Side-chain replacements in a nanobody against a bacterial response regulatory domain

The target was a bacterial response regulatory domain-containing protein: MGERIGERIKVLLVEDDGDSRELLAELLELDFEVITAADGVAGLRAFEDDHPDVVVTDESLPGMCGTALAQEVKSRQPKAGVVLVSGYSNVDSGYCDVVLRKPIDVERLSAVVGSLGEAARH

The starting binder was a nanobody: EVQLVESGGGLVQPGGSLTLSCAASGFTISDYSLAWYRQAPGKKRELVAAIFIDGSTKYMDSVKGRFTISRDNAKNSVYLQMNSLRAEDTAVYYCARIDPMRVVIESWGQGTLVTVSS

Folding the sequences together gives this model.
Amino acid sequence: MGERIGERIKVLLVEDDGDSRELLAELLELDFEVITAADGVAGLRAFEDDHPDVVVTDESLPGMCGTALAQEVKSRQPKAGVVLVSGYSNVDSGYCDVVLRKPIDVERLSAVVGSLGEAARH
Amino acid sequence: EVQLVESGGGLVQPGGSLTLSCAASGFTISDYSLAWYRQAPGKKRELVAAIFIDGSTKYMDSVKGRFTISRDNAKNSVYLQMNSLRAEDTAVYYCARIDPMRVVIESWGQGTLVTVSS
Repeated sequence: MGERIGERIKVLLVEDDGDSRELLAELLELDFEVITAADGVAGLRAFEDDHPDVVVTDESLPGMCGTALAQEVKSRQPKAGVVLVSGYSNVDSGYCDVVLRKPIDVERLSAVVGSLGEAARH
Repeated sequence: EVQLVESGGGLVQPGGSLTLSCAASGFTISDYSLAWYRQAPGKKRELVAAIFIDGSTKYMDSVKGRFTISRDNAKNSVYLQMNSLRAEDTAVYYCARIDPMRVVIESWGQGTLVTVSS
């Protein structure tokens, strides 16, 4: 991903629940450029096509799970930020920069995405 | 039963102001994030402003500096102060409650119409 002065941080949101995906995208779009995917395979394809600064992924996804997506993202672009959203305590998060627990604190999510997105661009 | 009842809409001239109110019942608003949406005729419903549990706020770009979302926990109510109104602000405005576990809109009000016309 090239350096883009003055452009919003680009976020890929991967969430299989359509209603949650829509609202989270709307909330994040208040601060960021957002693209979405409904599963991990579509998420990885979107990552390869659009090179977002940050990936926000649910852990539980059909097909490729969120932790597997994180691994694929980091192998392609080590500087990309990865946020994993999980309802479970003991998640293997070795490829994720931040793990956020449900219920989602949208303010904290936005702050984490902003911080990781800035880091990804430097 | 969860209910959200909007009021305060009306006809106003460009440059004018209105305060929308959303009275909540069946839940305590300080425990939830809440939002105002609007829908103009033939347009998709859009998020205007949100107020989160910690009291922080976010706004769509076109209303920043003109609109203020707030809440009064004692009255269990959410407000949208709209200043410097423009024709493009004409819409039905809806109050909405966000489910923190799924991050979805669980409940909508019936809406209140704002018309900005000279």

The site centered on the target's helical leucines 23, 24, 27 and 30, together with its stretch from Lys102 to Val106. Around them lay polar target residues, including Ser20, Glu26, Asp31 and Glu107. The nanobody met this surface with CDR2, CDR3 and part of its framework. Residues are numbered sequentially along each chain, without an antibody numbering scheme. All structures, and all judgments of stronger, weaker or unchanged binding, were computed rather than measured. Each variant was built from and compared with the best design so far, called the reference.

The binder with glutamate in place of Val103 and leucine in place of Val104 was predicted to underperform the reference by a wide margin. Val103 had rested against target Leu23, Leu24 and Ile104, and Val104 against target Asp19 and Ser20. The variant could not be placed reliably on the target. Burying a charge among hydrocarbon side chains was a plausible cause, although the two replacements were not separated.

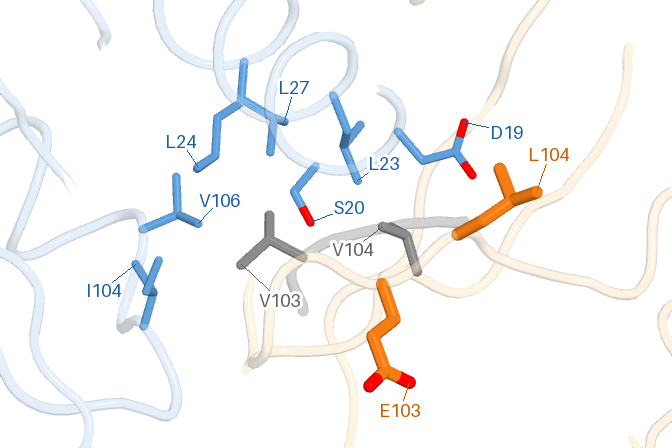
Glutamate at 103 and leucine at 104 are laid onto the earlier pose near target Ser20, Leu23, Leu24 and Ile104, with old side chains gray, new ones orange and target residues blue. The close-ups each come from a single predicted structure, whose polar contacts are dashed; some don't hold up in repeat predictions, and the text doesn't count them.

Next, leucine in place of Ile98 lowered predicted binding. Both isomers touched target Leu23 from this CDR3 position, so the contacts did not explain the difference. The starting design remained the reference.

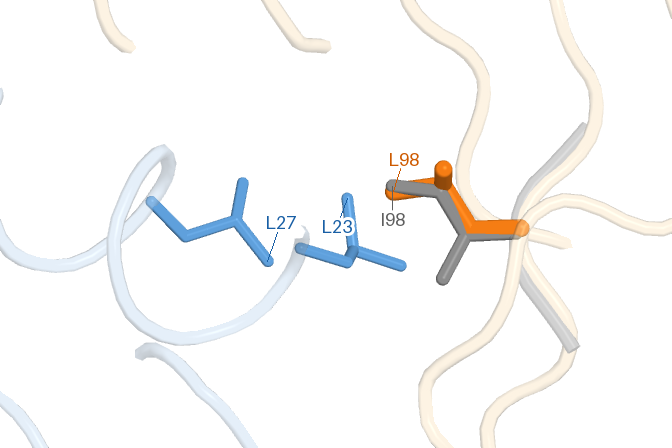
Leucine in place of Ile98 is shown with target Leu23 and Leu27.

Introduced into CDR3, methionine in place of Pro100 and tyrosine in place of Met101 gave an improved computed affinity. Met100 kept the proline's backbone hydrogen bond to target Ile104 and added packing against target Leu27, Ile104 and Val106. Tyr101 lay against target Lys102 and Pro103, as the methionine had. Nearby, binder Val103 gained a backbone hydrogen bond to target Ser20, while binder Arg102 lost its salt bridge to target Asp17 and binder Val104 lost its packing. The long, flexible side chain at 100 may have outweighed these losses by covering more nonpolar surface. Both replacements were carried forward.

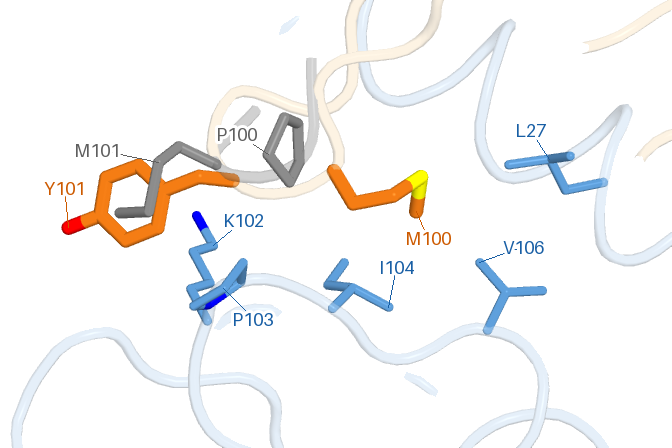
Methionine at 100 and tyrosine at 101 are shown with target Leu27, Lys102, Pro103, Ile104 and Val106.

A variant with isoleucine in place of Ser56 and phenylalanine in place of Tyr59 was flagged by the prediction as probably indistinguishable from the reference. Ile56 still touched target Glu107 but lacked the hydroxyl with which serine had hydrogen-bonded to it, suggesting that this bond contributed little. Either ring at 59 only grazed target Leu30. Neither replacement was kept.

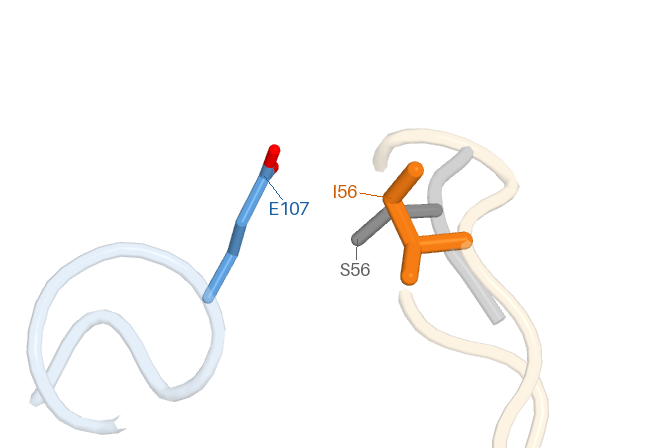
Isoleucine in place of Ser56 is shown beside target Glu107.

All told, the variant with asparagine in place of Ser56, tryptophan in place of Tyr59, leucine in place of Met100 and tyrosine in place of Val103 was expected to bind more weakly. Asn56 made no lasting contact, and Trp59 stayed at the margin. Leu100 reached only target Val106, losing target Leu27 and Ile104, backbone bond included. Tyr103 gave up target Leu23 and the hydrogen bond to target Ser20. A bulky ring may have unsettled CDR3, but the loss could not be assigned to one replacement.

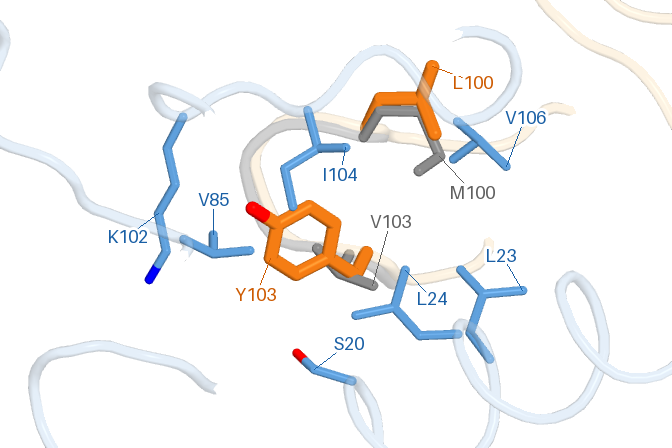
Tyrosine at 103 and leucine at 100 are shown with target Ser20, Leu24, Ile104 and Val106.

Taken together, leucine in place of Met100, glutamate in place of Tyr101, glycine in place of Val103 and alanine in place of Glu106 seemed not to matter for modelled binding. Leu100 again held only target Val106, Glu101 held only target Pro103, and binder position 106 stayed out of contact. Gly103 lost the valine's packing but formed a backbone-to-backbone hydrogen bond with target Ser20. The close approach that glycine permits may have offset the lost contacts. The reference was unchanged.

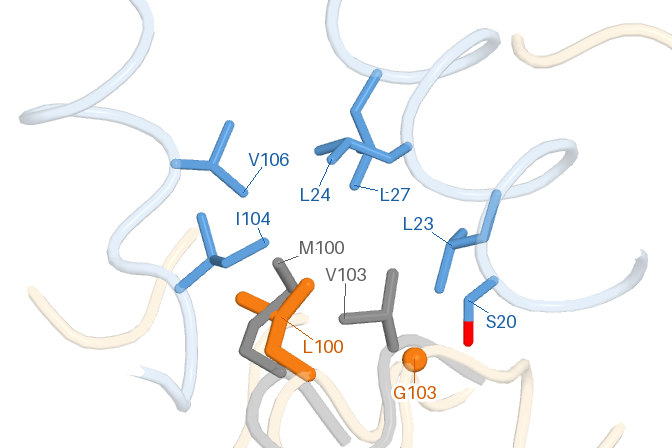
Glycine at 103 and leucine at 100 are shown with target Ser20, Leu24, Leu27 and Val106.

The binder with isoleucine in place of Met100 and phenylalanine in place of Tyr101 was predicted to underperform the reference. Ile100 touched only target Val106, and the backbone bond to target Ile104 passed to Phe101, which now lay against target Pro103 and Asp105. Binder Arg102 lost its bond to target Ser20, and binder Phe52 lost target Val106. The shorter, branched residue at 100 may have shifted the loop, at a cost that a new salt bridge from binder Arg45 to target Glu26 did not repay.

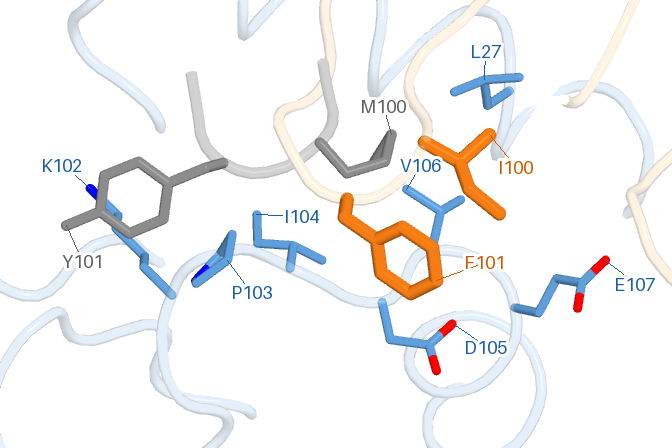
Isoleucine at 100 and phenylalanine at 101 are shown with target Leu27 and the target stretch from Lys102 to Glu107.

In the next variant, threonine in place of Ile53, leucine in place of Ile98, methionine in place of Tyr101 and valine in place of Ile105 raised predicted binding. Position 53 made no stable contact, Leu98 still met target Leu23, and Met101 still met target Lys102 and Pro103. The smaller Val105 drew back from target Leu23. Elsewhere, binder Lys58 gained a hydrogen bond to target Ser110, and binder Val104 regained target Asp19. These modest shifts did not clearly explain the gain, particularly as Leu98 alone had been unfavorable earlier. All four replacements entered the reference.

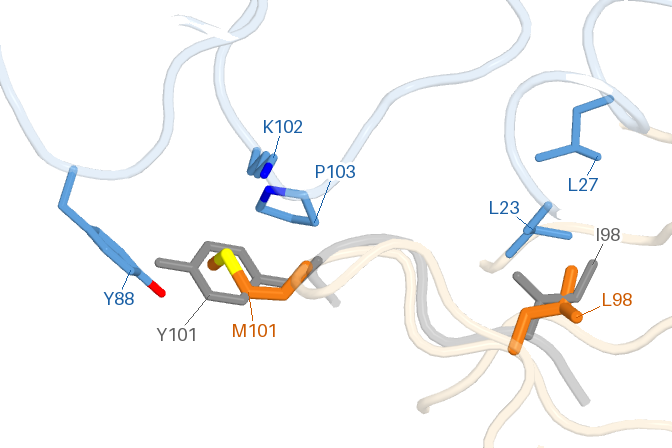
Methionine at 101 and leucine at 98 are shown with target Leu23, Leu27, Lys102 and Pro103.

Introduced together, glutamine in place of Met101 and tyrosine in place of Arg102 conserved the computed affinity. Glutamine, similar in length to methionine, lay against the same target Lys102 and Pro103. Binder position 102 bonded to target Ser20 through its backbone, which probably explained its tolerance of a very different side chain. The pair was not adopted.

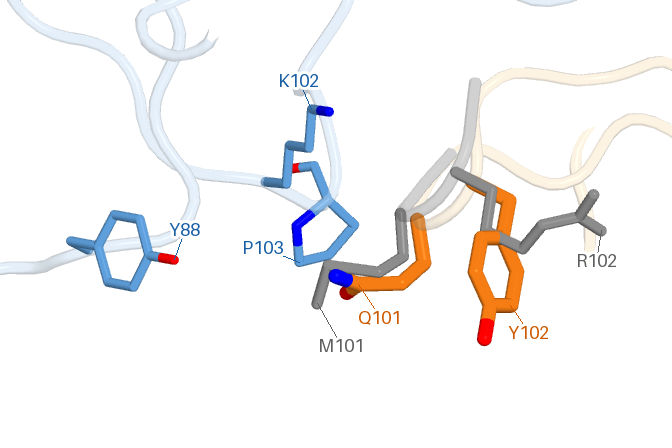
Glutamine at 101 and tyrosine at 102 are shown with target Tyr88, Lys102 and Pro103.

With asparagine in place of Ser33, the modelled complex was probably tighter than the reference. This CDR1 serine had made no steady contact, and asparagine only brushed target Val106. However, binder Phe52 gained packing against target Glu107, binder Lys58 against target Asp31, and binder Met100 against target Pro103, while Lys58 let go of target Val106 and Ser110. The benefit therefore appeared indirect, perhaps a resettling of neighboring side chains. Asn33 was carried forward.

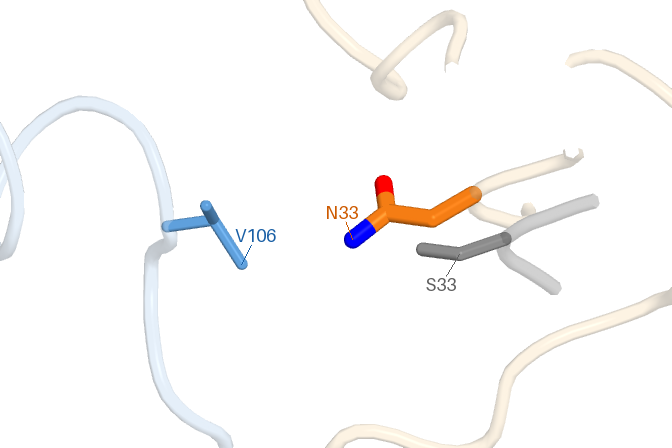
Asparagine in place of Ser33 is shown beside target Val106.

Overall, the variant with glutamate in place of Lys58, phenylalanine in place of Tyr59, lysine in place of Arg102 and leucine in place of Val103 was predicted to bind far more weakly. No dependable bound arrangement emerged. Lys58 had formed salt bridges with target Asp31 and Glu107, so a glutamate between those acids would probably be repelled. Leucine might also have crowded the space that Val103 occupied beside target Ser20, Leu24 and Ile104.

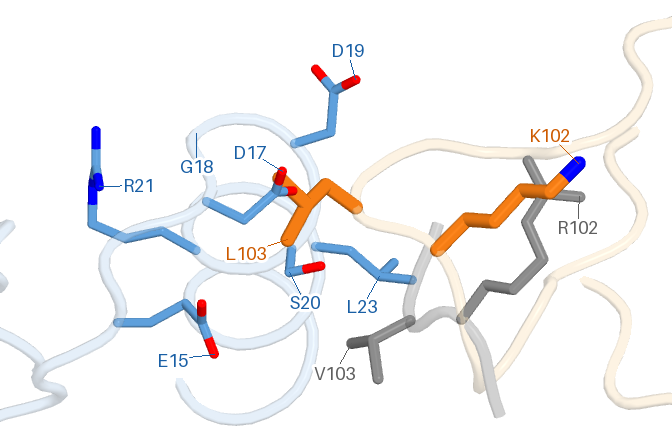
Leucine at 103 and lysine at 102 are laid onto the earlier pose near target Asp17, Asp19, Ser20 and Leu23.

The combination of arginine in place of Ser56, histidine in place of Lys58, valine in place of Met101 and glutamine in place of Val103 seemed to hurt modelled binding severely. Arg56 gained a salt bridge to target Glu107, but the shorter, largely neutral His58 lost both of the lysine's. Val101 no longer reached target Lys102. Gln103 hydrogen-bonded to target Ser20 but left target Leu24 and Ile104, and binder Met100 also lost its hold on target Pro103 and Ile104. One new ion pair apparently could not offset losses in both loops.

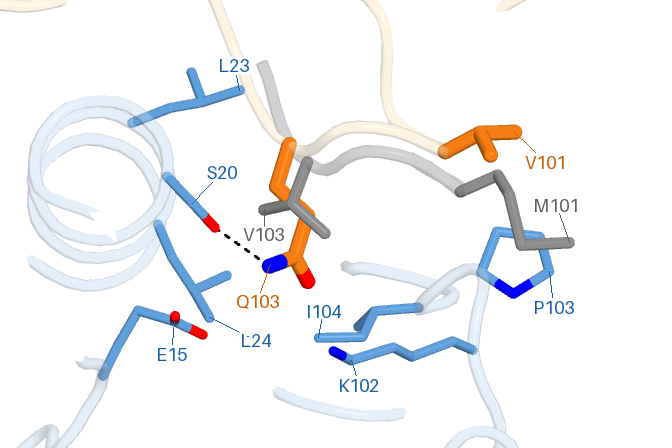
Glutamine at 103 and valine at 101 are shown with target Ser20, Leu24, Lys102, Pro103 and Ile104.

The binder with phenylalanine in place of Tyr59, tyrosine in place of Leu98, glycine in place of Arg102 and isoleucine in place of Val104 was computed to fall far short of the reference. Its position on the target was too uncertain to assign contacts. Tyr59 and Val104 had been peripheral, whereas Leu98 had sat against target Leu23 and the Arg102 backbone had bonded to target Ser20. A ring at 98 may have been too large, or glycine may have made the loop too flexible.

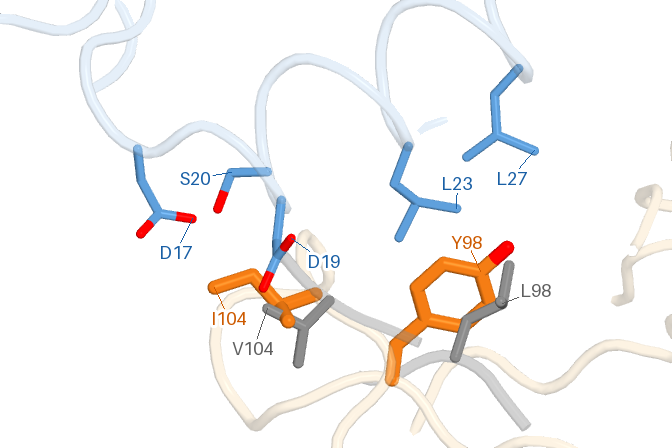
Tyrosine at 98 and isoleucine at 104 are shown with target Asp19, Ser20, Leu23 and Leu27.

In another variant, isoleucine in place of Leu98 and leucine in place of Met100 kept predicted binding steady. Ile98 still touched target Leu23. Leu100 lost target Leu27 and Pro103, but this time preserved the backbone bond to target Ile104 and packing against both that residue and target Val106, which may have sufficed. The reference kept Leu98 and Met100.

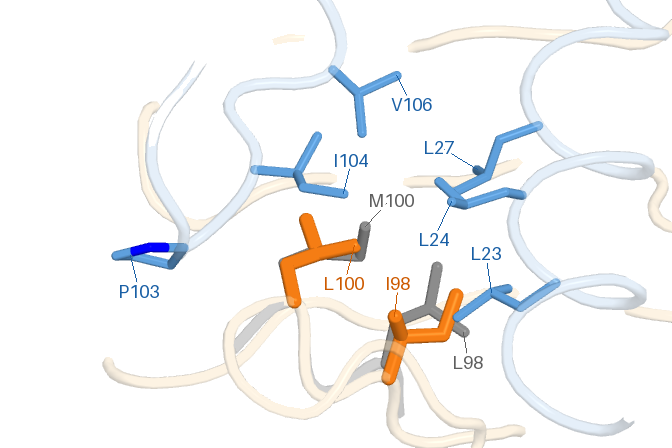
Leucine at 100 and isoleucine at 98 are shown with target Leu23, Leu27, Ile104 and Val106.

Introduced alone, arginine in place of Lys58 compromised the computed affinity. Arginine retained the salt bridges to target Asp31 and Glu107 and the contact with target Leu30, losing only close packing against Asp31. Positive charge thus seemed insufficient by itself, and the broad guanidinium group may have fitted less well than the compact amino group of lysine.

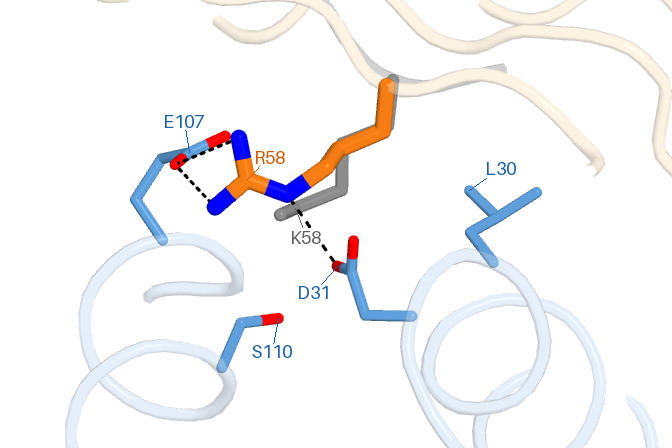
Arginine in place of Lys58 is shown with target Leu30, Asp31, Glu107 and Ser110.

With methionine in place of Phe52, glycine in place of Asp54, lysine in place of Ser56 and aspartate in place of Tyr59, the modelled complex was probably far looser than the reference. Met52 kept target Val106 and Glu107 but lost the ring's contact with target Leu27. Lys56 touched target Glu107 without a hydrogen bond or salt bridge, positions 54 and 59 made little or no contact, and binder Lys58 no longer packed against target Asp31. Loss of the aromatic ring was a likely contributor, although four replacements could also have reshaped CDR2.

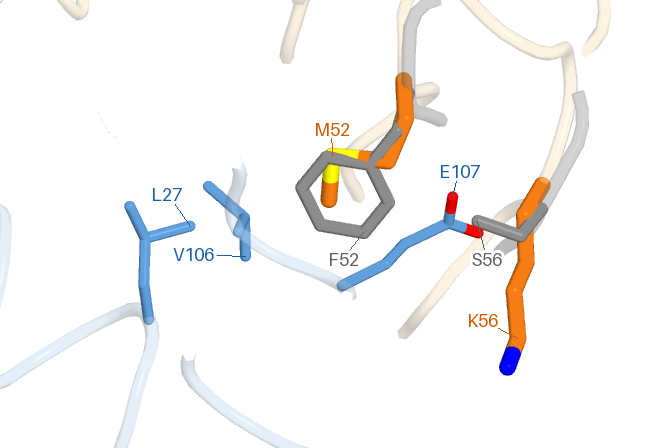
Methionine at 52 and lysine at 56 are shown with target Leu27, Val106 and Glu107.

All told, the variant with aspartate in place of Phe52 and methionine in place of Val105 was expected to bind much more weakly. Asp52 lost target Leu27 and Val106 and brought a negative charge close to target Asp105 and Glu107. Met105 merely traded a glancing contact with target Leu23 for one with target Asp19. Lost hydrophobic packing and added repulsion at 52 offered the likelier explanation.

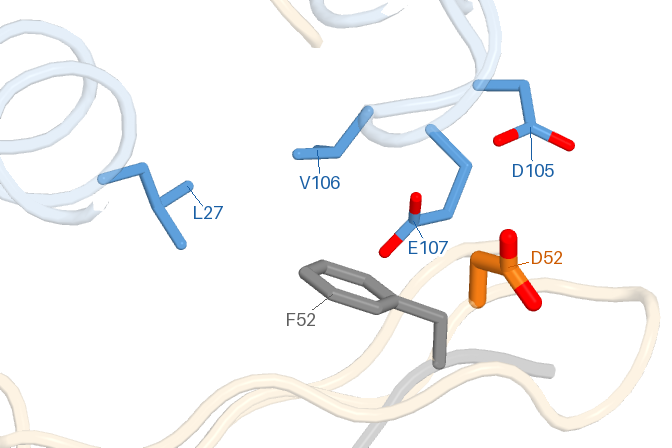
Aspartate in place of Phe52 is shown with target Leu27, Asp105, Val106 and Glu107.

The best design of the series carried Asn33, Thr53, Leu98, Met100 and Val105, with position 101 back at its original methionine, and was predicted to bind far better than the start. Its sequence was: EVQLVESGGGLVQPGGSLTLSCAASGFTISDYNLAWYRQAPGKKRELVAAIFTDGSTKYMDSVKGRFTISRDNAKNSVYLQMNSLRAEDTAVYYCARLDMMRVVVESWGQGTLVTVSS

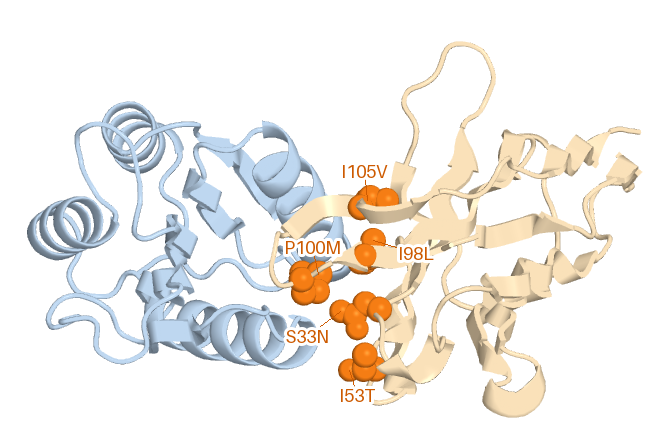
The final complex is shown with the target pale blue, the binder pale orange and the side chains that differ from the start as orange spheres.

For this target, the predictions favored a binder that covered the hydrophobic center with well-fitted nonpolar side chains and met the acidic rim with lysine. In CDR2, this meant Phe52 against target Leu27 and Val106, and Lys58 between target Asp31 and Glu107, with apparently indirect help from Asn33 in CDR1. In CDR3, it meant leucine or isoleucine at 98, depending on context, methionine at 100, where leucine sometimes served, and a small residue such as valine at 103. The backbone of that loop bonded to target Ser20 and Ile104. Framework residues Tyr37, Leu47 and Asp61 completed the interface but were never varied.

Binder positions 56, 59, 101 and 102 each accepted some change without a predicted penalty. The predictions disfavored arginine at 58, as well as variants that removed the ring at 52, placed an acid at 52, 58 or 103, or enlarged the side chain at 98 or 103, although the evidence for these latter changes came only from combined replacements.